# Editing a nanobody against an Hsp20/alpha crystallin family protein

Target, an Hsp20/alpha crystallin family protein: MAERRDLLWLLLRGERASEATWSPAADVYRTPYGWLVKVELAGVNPEEVEISLEGADLYIRGVRRDMELGECLECYQMELVYSRFERIVSFPRIPNPRRIETDYLNGLLIIRLVCEGEERRGWR

Starting nanobody binder, numbered sequentially along its chain: QVQLVQSGGGLVQAGGSLRLSCAASVRTSSINSMGWYRQAPGKQRELVADIGKYKIKLYADSGKGRFTISRDNAKNTVYLQMNRLKPEDTAVYYCHAPSPGEDGEEAWGQGTQVTVSS

Folding the sequences together gives this model.
């Protein structure tokens, strides 16, 4: 009896979740070299992430796939979103970076836009 | 010190394809990101594409949908596949890598000319 009610509840949540485009949270920082962006992408394979810079808009796209453990009998509660995602980060002006660096650490995508660098003239 | 050796490039008709290669002197798995930049005559060098050590791909608008960056850590090489080339893609293409652990040091490849005729 309780298992049937729990399954119905999970199915209803799963249907809604399967239709949503997930938009991950993002932080944007001004730095001395330009910009730093952090995007929360826990559980995402970074090899399936693609980034585009189009004018002042930074597009972060990918997919978060459900891990198949093979040991499960029934779904009792499903709240994690497993879908394609797109996050758009808009800068207040076109950044025109000289270079861009990416990293993935502790489930965070880190993007550094190095724009104008008056500092570090002697870094060579 | 990282050294980058480029290959590929040349003359191609509009609509054609080219593949650029960039081999690094150190294991590419130790380099946080590697990318391609281009410079047309009279213009500033601009980003084309970048790929991080975890293979996160980043593309500038100019080559969106036509260019594909990839990384083969076993060969210490990064590739840029350029399809459906246009005359405006004509430029000198440069491979780039920052040096991990050394502040401000960067490595640039020697440059390769890509010429797209109409």
């Amino acid at each position: 009896m309780a298992e049937r009610r729990d399954l119905l509840w999970l199915l209803l949540r799963g249907e809604r979740a399967s239709e949503a485009t997930w938009s991950p949270a993002a932080d944007v920082y001004r730095t001395p070299y330009g910009w730093l962006v952090k995007v929360e992408l826990a559980g995402v394979n970074p090899e399936e992430v693609e980034i585009s810079l189009e004018g002042a808009d930074l597009y972060i796209r990918g997919v978060r796939r459900d891990m198949e453990l093979g040991e499960c009998l029934e779904c009792y509660q499903m709240e994690l979103v497993y879908s394609r995602f797109e996050r758009i980060v808009s800068f207040p002006r076109i950044p025109n970076p000289r270079r861009i660096e990416t990293d993935y650490l502790n489930g965070l995508l880190i993007i550094r836009l190095v724009c104008e660098g008056e500092e570090r003239r002697g870094w060579r | 010190q990282v050294q980058l050796v480029q290959s590929g490039g040349g003359l191609v008709q509009a609509g054609g394809s080219l593949r650029l290669s960039c081999a690094a002197s150190v294991r590419t798995s130790s380099i946080n990101s590697m990318g391609w930049y281009r410079q047309a005559p009279g213009k500033q060098r601009e980003l084309v594409a970048d790929i991080g050590k975890y293979k996160i791909k980043l593309y500038a608008d100019s080559g969106k949908g036509r260019f594909t960056i990839s990384r083969d850590n076993a060969k210490n090489t990064v590739y840029l596949q350029m399809n459906r080339l246009k005359p405006e893609d004509t430029a000198v293409y440069y491979c780039h890598a920052p040096s991990p652990g050394e502040d401000g040091e960067e490595a640039w490849g020697q440059g390769t000319q890509v010429t797209v005729s109409s």

All structures and outcomes here are computed predictions, and none comes from an experiment.

## Candidate 1

Where the binder's CDR2 takes the edits Tyr54 to His and Tyr59 to Arg, its predicted affinity falls. Originally, Tyr54 rests against target Pro46 and Asp103. Tyr59 lies on target Glu50 and forms backbone hydrogen bonds with Ile51 and Leu53 of the same strand. The edited binder cannot be placed reliably, so neither edit can be singled out.

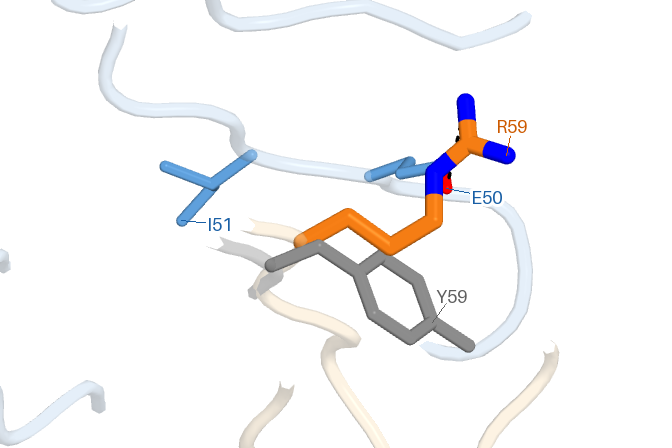
Tyr59 to Arg near target Glu50 and Ile51, with the old side chain gray, the new one orange and the target's residues blue. Dashes in these pictures mark polar contacts in a single prediction; some don't hold up in repeat predictions, and the text doesn't count them.

## Candidate 2

With Tyr59 to Arg and, in CDR3, Gly104 to Asn, the binder is predicted to hold the target less firmly. Gly104 has no lasting contact, and again no dependable complex emerges. Arg59 is common to both setbacks, which suggests that it replaces the ring poorly despite the opposite charge on target Glu50.

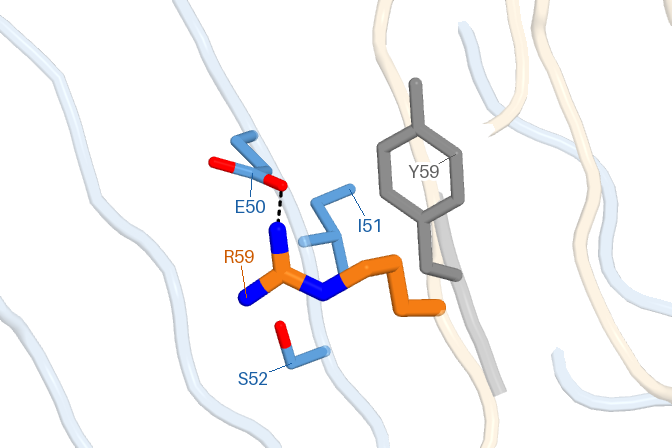
Tyr59 to Arg beside target Glu50, Ile51 and Ser52.

## Candidate 3

Lys55 to Ile and Leu58 to Arg, both in CDR2, give a binder expected to be far poorer than the running best. Lys55 meets target Glu47, and Leu58 sits on target Ile51 and Ile100. The new arrangement is uncertain, but putting a charge against those hydrophobic isoleucines is a plausible cost.

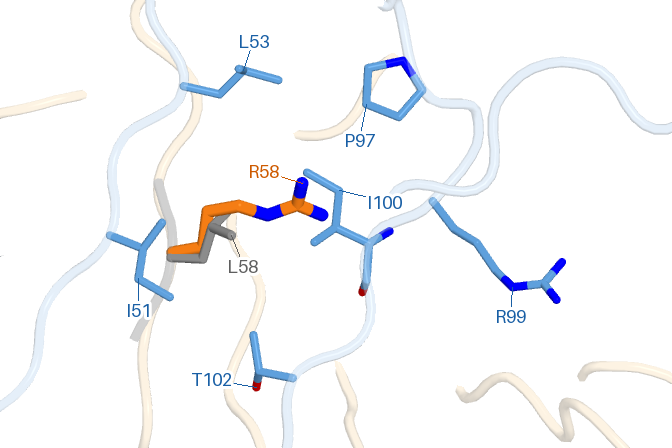
Leu58 to Arg, overlaid on the earlier pose, with target Ile51, Leu53, Pro97, Arg99, Ile100 and Thr102.

## Candidate 4

Against the running best, Tyr54 to Leu with Lys57 to Arg is computed to bind more weakly. Leu54 retains contact with target Pro46 and Asp103 and adds Tyr104. In CDR2, Lys57 pairs its backbone with target Val49 and Ile51, whereas Arg57 loses the Val49 bond. Looser strand pairing may contribute, as may the missing ring at binder position 54.

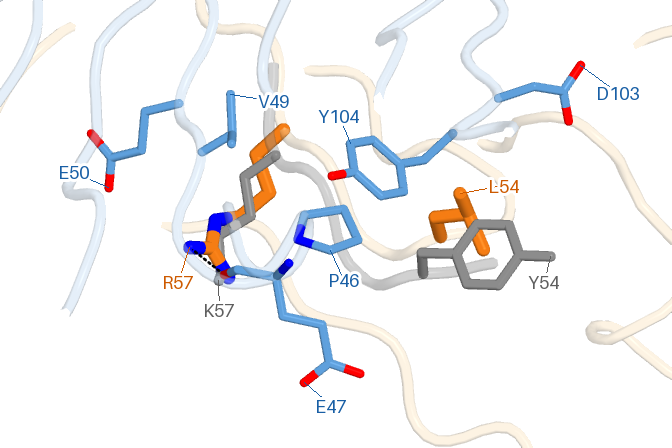
Lys57 to Arg and Tyr54 to Leu with target Pro46, Glu47, Val49, Glu50, Asp103 and Tyr104.

## Candidate 5

Lys57 to Gln with Tyr59 to Leu makes predicted binding about the same. The binder shifts out of its backbone pairing: Gln57 only grazes target Ile51, and Leu59 has no regular partner. New contacts may compensate, with binder Asn32 reaching target Glu101 and Thr102, and binder Asp50 reaching target Arg99. The starting design remains the running best.

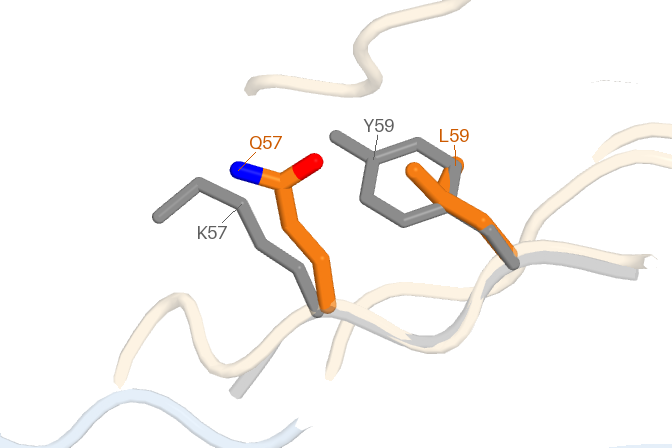
Lys57 to Gln and Tyr59 to Leu, with the old binder overlaid on the new pose and no target residue near enough to draw.

## Candidate 6

Where the binder's CDR3 takes Pro98 to Gln and Asp103 to Gln, its modelled affinity is roughly preserved. Position 98 trades a faint touch on target Glu101 for contact with target Arg99, while binder position 103 stays unengaged. The new contact appears to add little, and neither edit is kept.

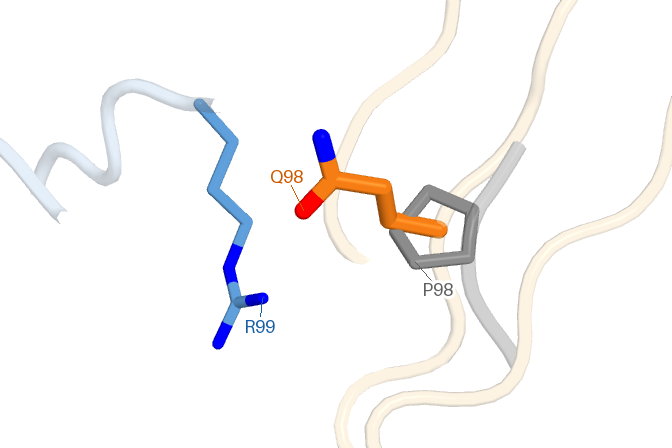
Pro98 to Gln near target Arg99, with the old binder overlaid on the new pose.

## Candidate 7

With Lys57 to Asn and Asp103 to Trp, the binder is predicted to hold the target far less firmly. Lys57 bonds to the target backbone at Glu47, Val49 and Ile51, whereas binder Asp103 has no consistent contact. Asparagine generally suits strands poorly and might upset that pairing, but there is no trustworthy structure to separate its effect from the tryptophan's.

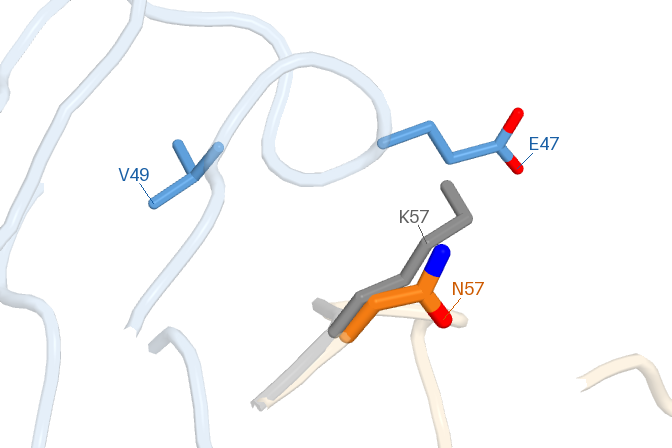
Lys57 to Asn beside target Glu47 and Val49.

## Candidate 8

Leu58 to Val and, in CDR3, Pro100 to Asp give a binder expected to be far better than the running best. Valine covers target Ile51 and Ile100 as leucine does, and binder position 100 has no stable contact before or after. The contacts therefore do not explain so large a gain, although β-branched valine may steady the paired strand. Both edits are carried forward.

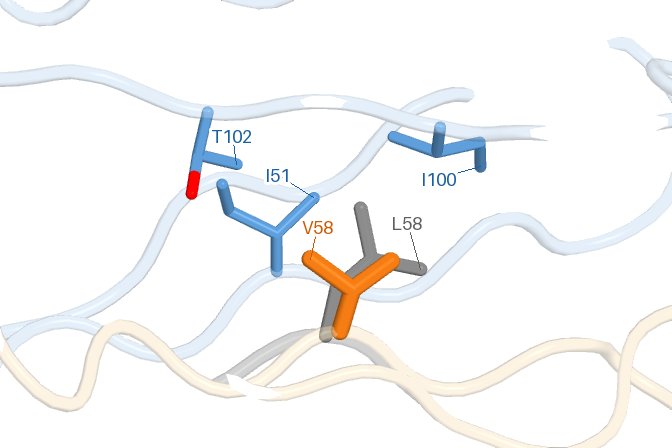
Leu58 to Val with target Ile51, Ile100 and Thr102.

## Candidate 9

Against the running best, Gly52 to Asp in CDR2 with Gly104 to Met is computed to bind more strongly. Glycine scarcely reaches target Thr102, but Asp52 hydrogen bonds to it. Further hydrogen bonds join binder Tyr54 to target Asp103 and binder Asp61 to the backbone of target Gly55. Met104 finds no lasting partner, so these polar links are a plausible source of the gain. Both edits are kept.

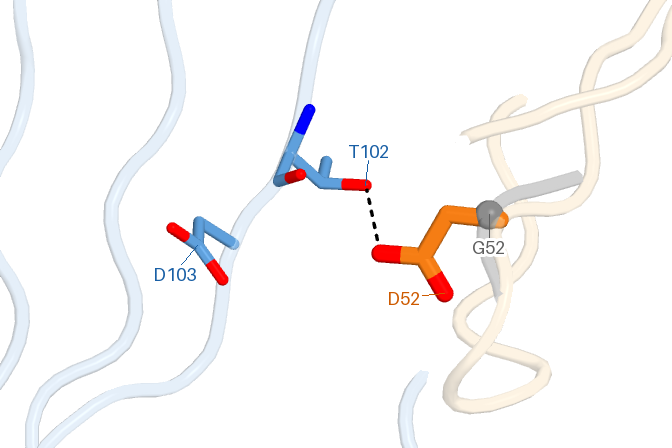
Gly52 to Asp near target Thr102 and Asp103.

## Candidate 10

Tyr59 to Leu with Glu106 to Phe in CDR3 makes predicted binding far weaker. Phe106 meets target Arg99, whereas Glu106 is unengaged in the running best, but the binder shifts. Leu59 keeps the backbone bond to target Ile51 and loses the one to Leu53. Binder Asp61 loses its bonds to target Leu53 and Gly55 and approaches the like charge of Glu54. This end of the pairing seems to fray.

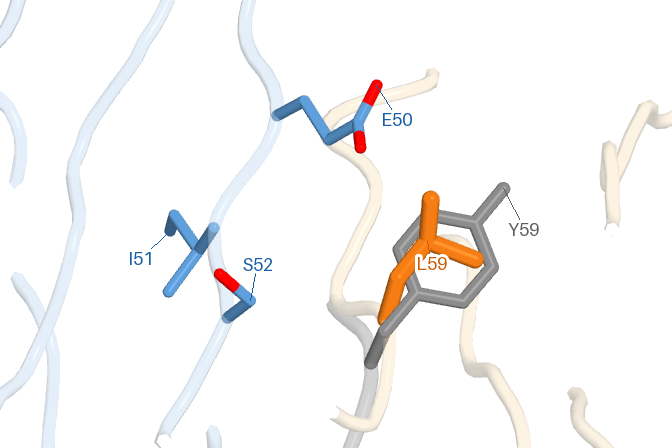
Tyr59 to Leu beside target Glu50, Ile51 and Ser52.

## Candidate 11

Where CDR2 takes Ile56 to Phe and Lys57 to Arg, the binder's predicted affinity drops steeply. Ile56 nestles among target Pro46, Val49, Ile51 and Thr102. The larger ring gives up Ile51 and Thr102 to reach target Val44, Tyr104 and Leu109. Arg57 still bonds to target Val49, but no longer backbone to backbone. Extra bulk may distort the pairing, and a new salt bridge from binder Lys55 to target Glu47 does not offset the loss.

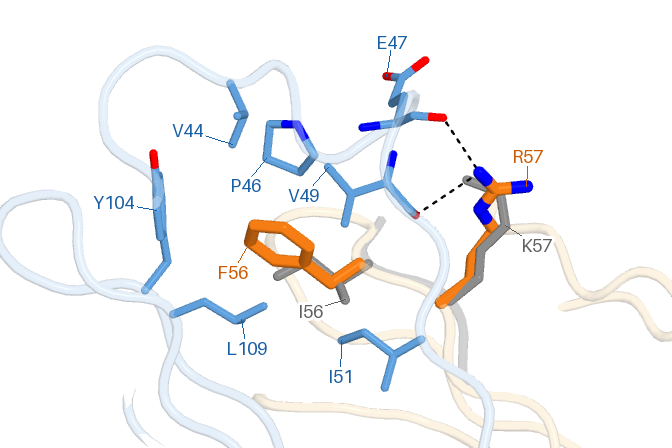
Ile56 to Phe and Lys57 to Arg with target Val44, Pro46, Glu47, Val49, Ile51, Tyr104 and Leu109.

## Candidate 12

With Lys57 to Asn and Tyr59 to Val, the binder is expected to hold the target far less firmly. Both original residues pair with the target strand and lean on its Glu50. Shorter side chains may support that arrangement less well, though no reliable model shows what replaces it.

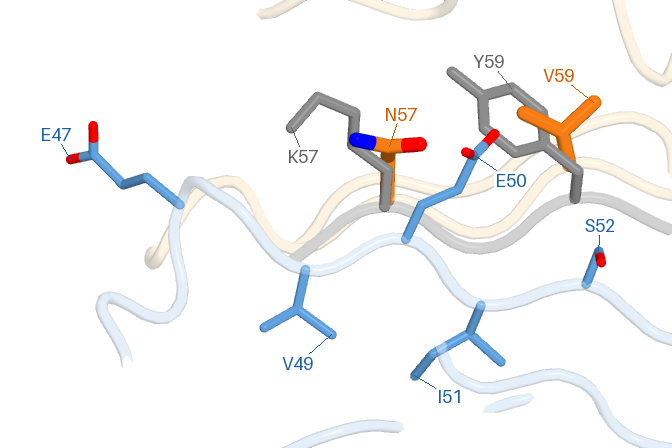
Lys57 to Asn and Tyr59 to Val with target Glu47, Val49, Glu50, Ile51 and Ser52.

## Candidate 13

Ile56 to Tyr and, in CDR3, Gly101 to Asn give a binder predicted to be far poorer than the running best. Gly101 merely brushes target Gly122, while Ile56 occupies a largely hydrophobic patch. The new complex is uncertain, but a second loss with an aromatic residue at position 56 suggests that the patch prefers a compact side chain.

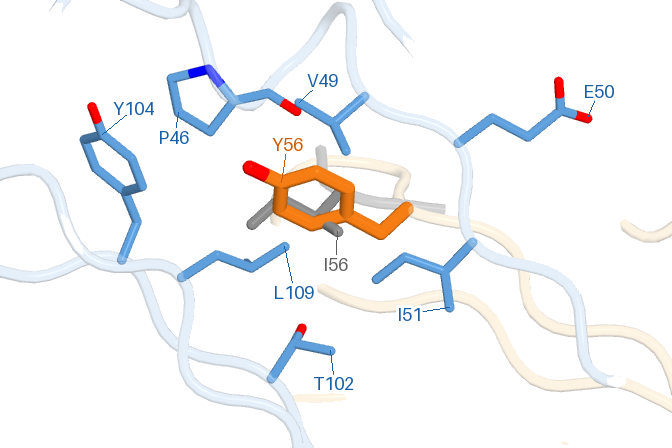
Ile56 to Tyr with target Pro46, Val49, Glu50, Ile51, Thr102, Tyr104 and Leu109.

## Candidate 14

Against the running best, Asn32 to Arg in CDR1 with Lys55 to Gly is computed to bind more strongly. Asn32 has no regular partner, but the long, positive arginine forms a salt bridge with target Glu101. Gly55 exchanges lysine's contact with target Glu47 for light touches on Pro46, Glu47 and Val49. The salt bridge, glycine's backbone freedom or both could be responsible. Both edits enter the running best.

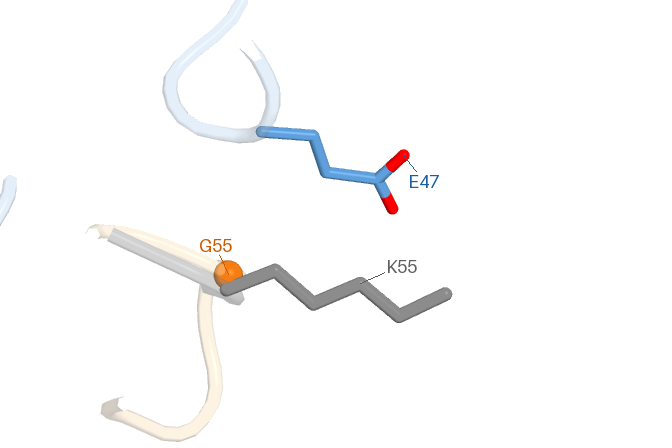
Lys55 to Gly near target Glu47.

## Candidate 15

Asp52 to Phe with Lys57 to Arg makes modelled binding weaker. Phe52 rests on target Glu101 and Thr102, but its ring cannot replace the hydrogen bond to Thr102. Binder Tyr54 also loses hold of target Asp103 and Tyr104. Arg57 keeps its backbone bonds and gains a salt bridge to target Glu50, so the losses around position 52 seem the likelier cause.

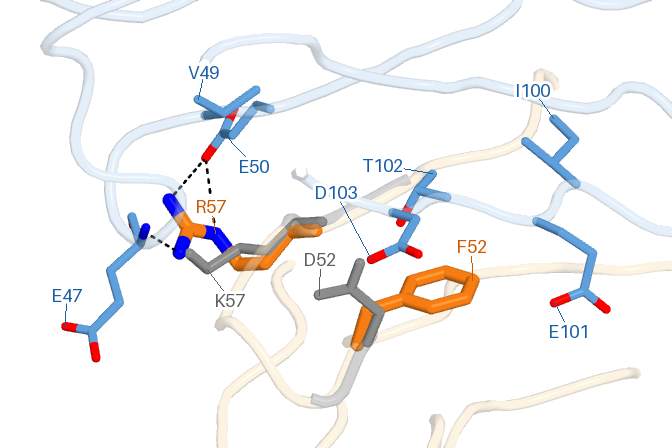
Lys57 to Arg and Asp52 to Phe with target Glu47, Val49, Glu50, Ile100, Glu101, Thr102 and Asp103.

## Candidate 16

Where the binder takes Thr28 to Val in CDR1 and Met104 to Gly, its predicted affinity is about unchanged. Neither position engages the target consistently, before or after. Restoring glycine at little apparent cost suggests that Asp52 supplies most of the gain in candidate 9. Neither edit is kept.

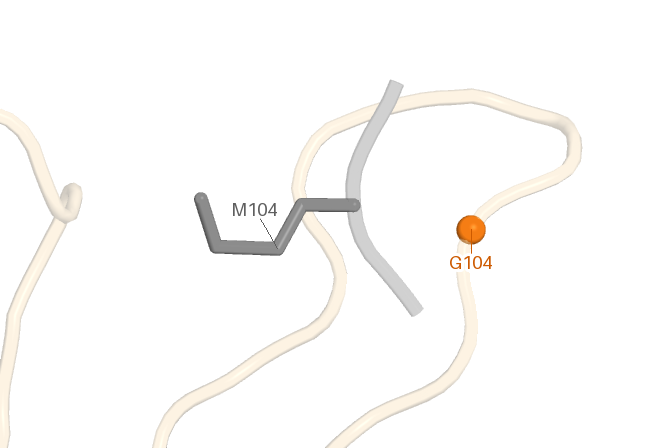
Met104 to Gly, with the old binder overlaid on the new pose and no target residue near enough to draw.

## Candidate 17

With Tyr54 to Val and Tyr59 to Val, the binder is predicted to hold the target far less firmly. Val54 reaches only target Pro46, giving up Tyr104 and the hydrogen bond to Asp103. Binder Val59 and Asp61 both lose their backbone bonds to target Leu53. The small side chains apparently loosen both ends of the binding segment.

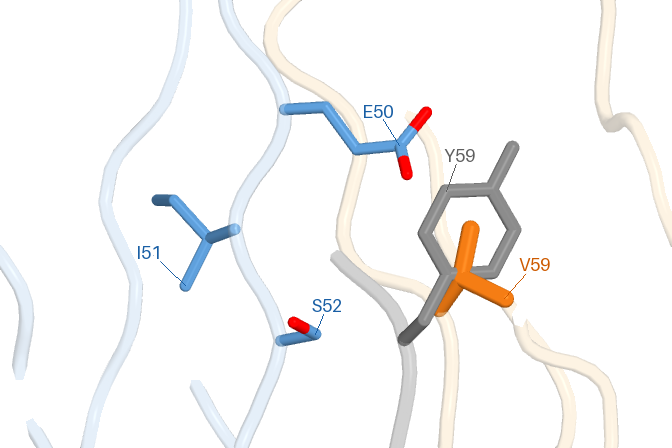
Tyr59 to Val beside target Glu50, Ile51 and Ser52.

## What the target wants from a binder

The overall best is candidate 14, which is predicted to bind far better than the starting design and has a confidently modelled interface. It carries Asn32 to Arg, Gly52 to Asp, Lys55 to Gly, Leu58 to Val, Pro100 to Asp and Gly104 to Met.

Final sequence: QVQLVQSGGGLVQAGGSLRLSCAASVRTSSIRSMGWYRQAPGKQRELVADIDKYGIKVYADSGKGRFTISRDNAKNTVYLQMNRLKPEDTAVYYCHAPSDGEDMEEAWGQGTQVTVSS

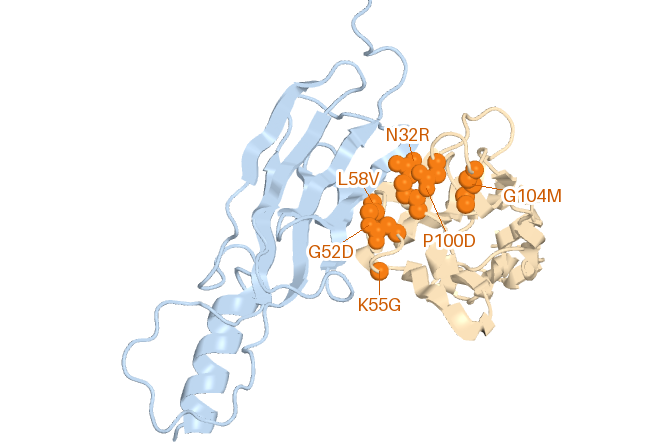
The final complex, with the target pale blue, the binder pale orange and side chains that differ from the start as orange spheres.

The predictions favor a binder whose backbone, at Lys57, Tyr59 and framework Asp61, pairs with the target strand from Val49 to Leu53. They favor compact hydrophobic side chains alongside it: Ile56 against target Pro46, Val49 and Ile51, and Val58 against target Ile51 and Ile100, with framework Leu47 also covering Ile100. Around this core they favor matched polar partners, with Asp52 bonding to target Thr102, Tyr54 to target Asp103 and Arg32 to target Glu101.

The predictions disfavor aromatic rings at binder positions 52 and 56, arginine at 58, and asparagine or arginine at 57. Replacing Tyr54 or Tyr59 also accompanies a loss, except in one candidate that settles into a different pose. New CDR3 contacts with target Arg99 bring no evident benefit. Because the edits come in pairs, each preference at a single position remains an inference.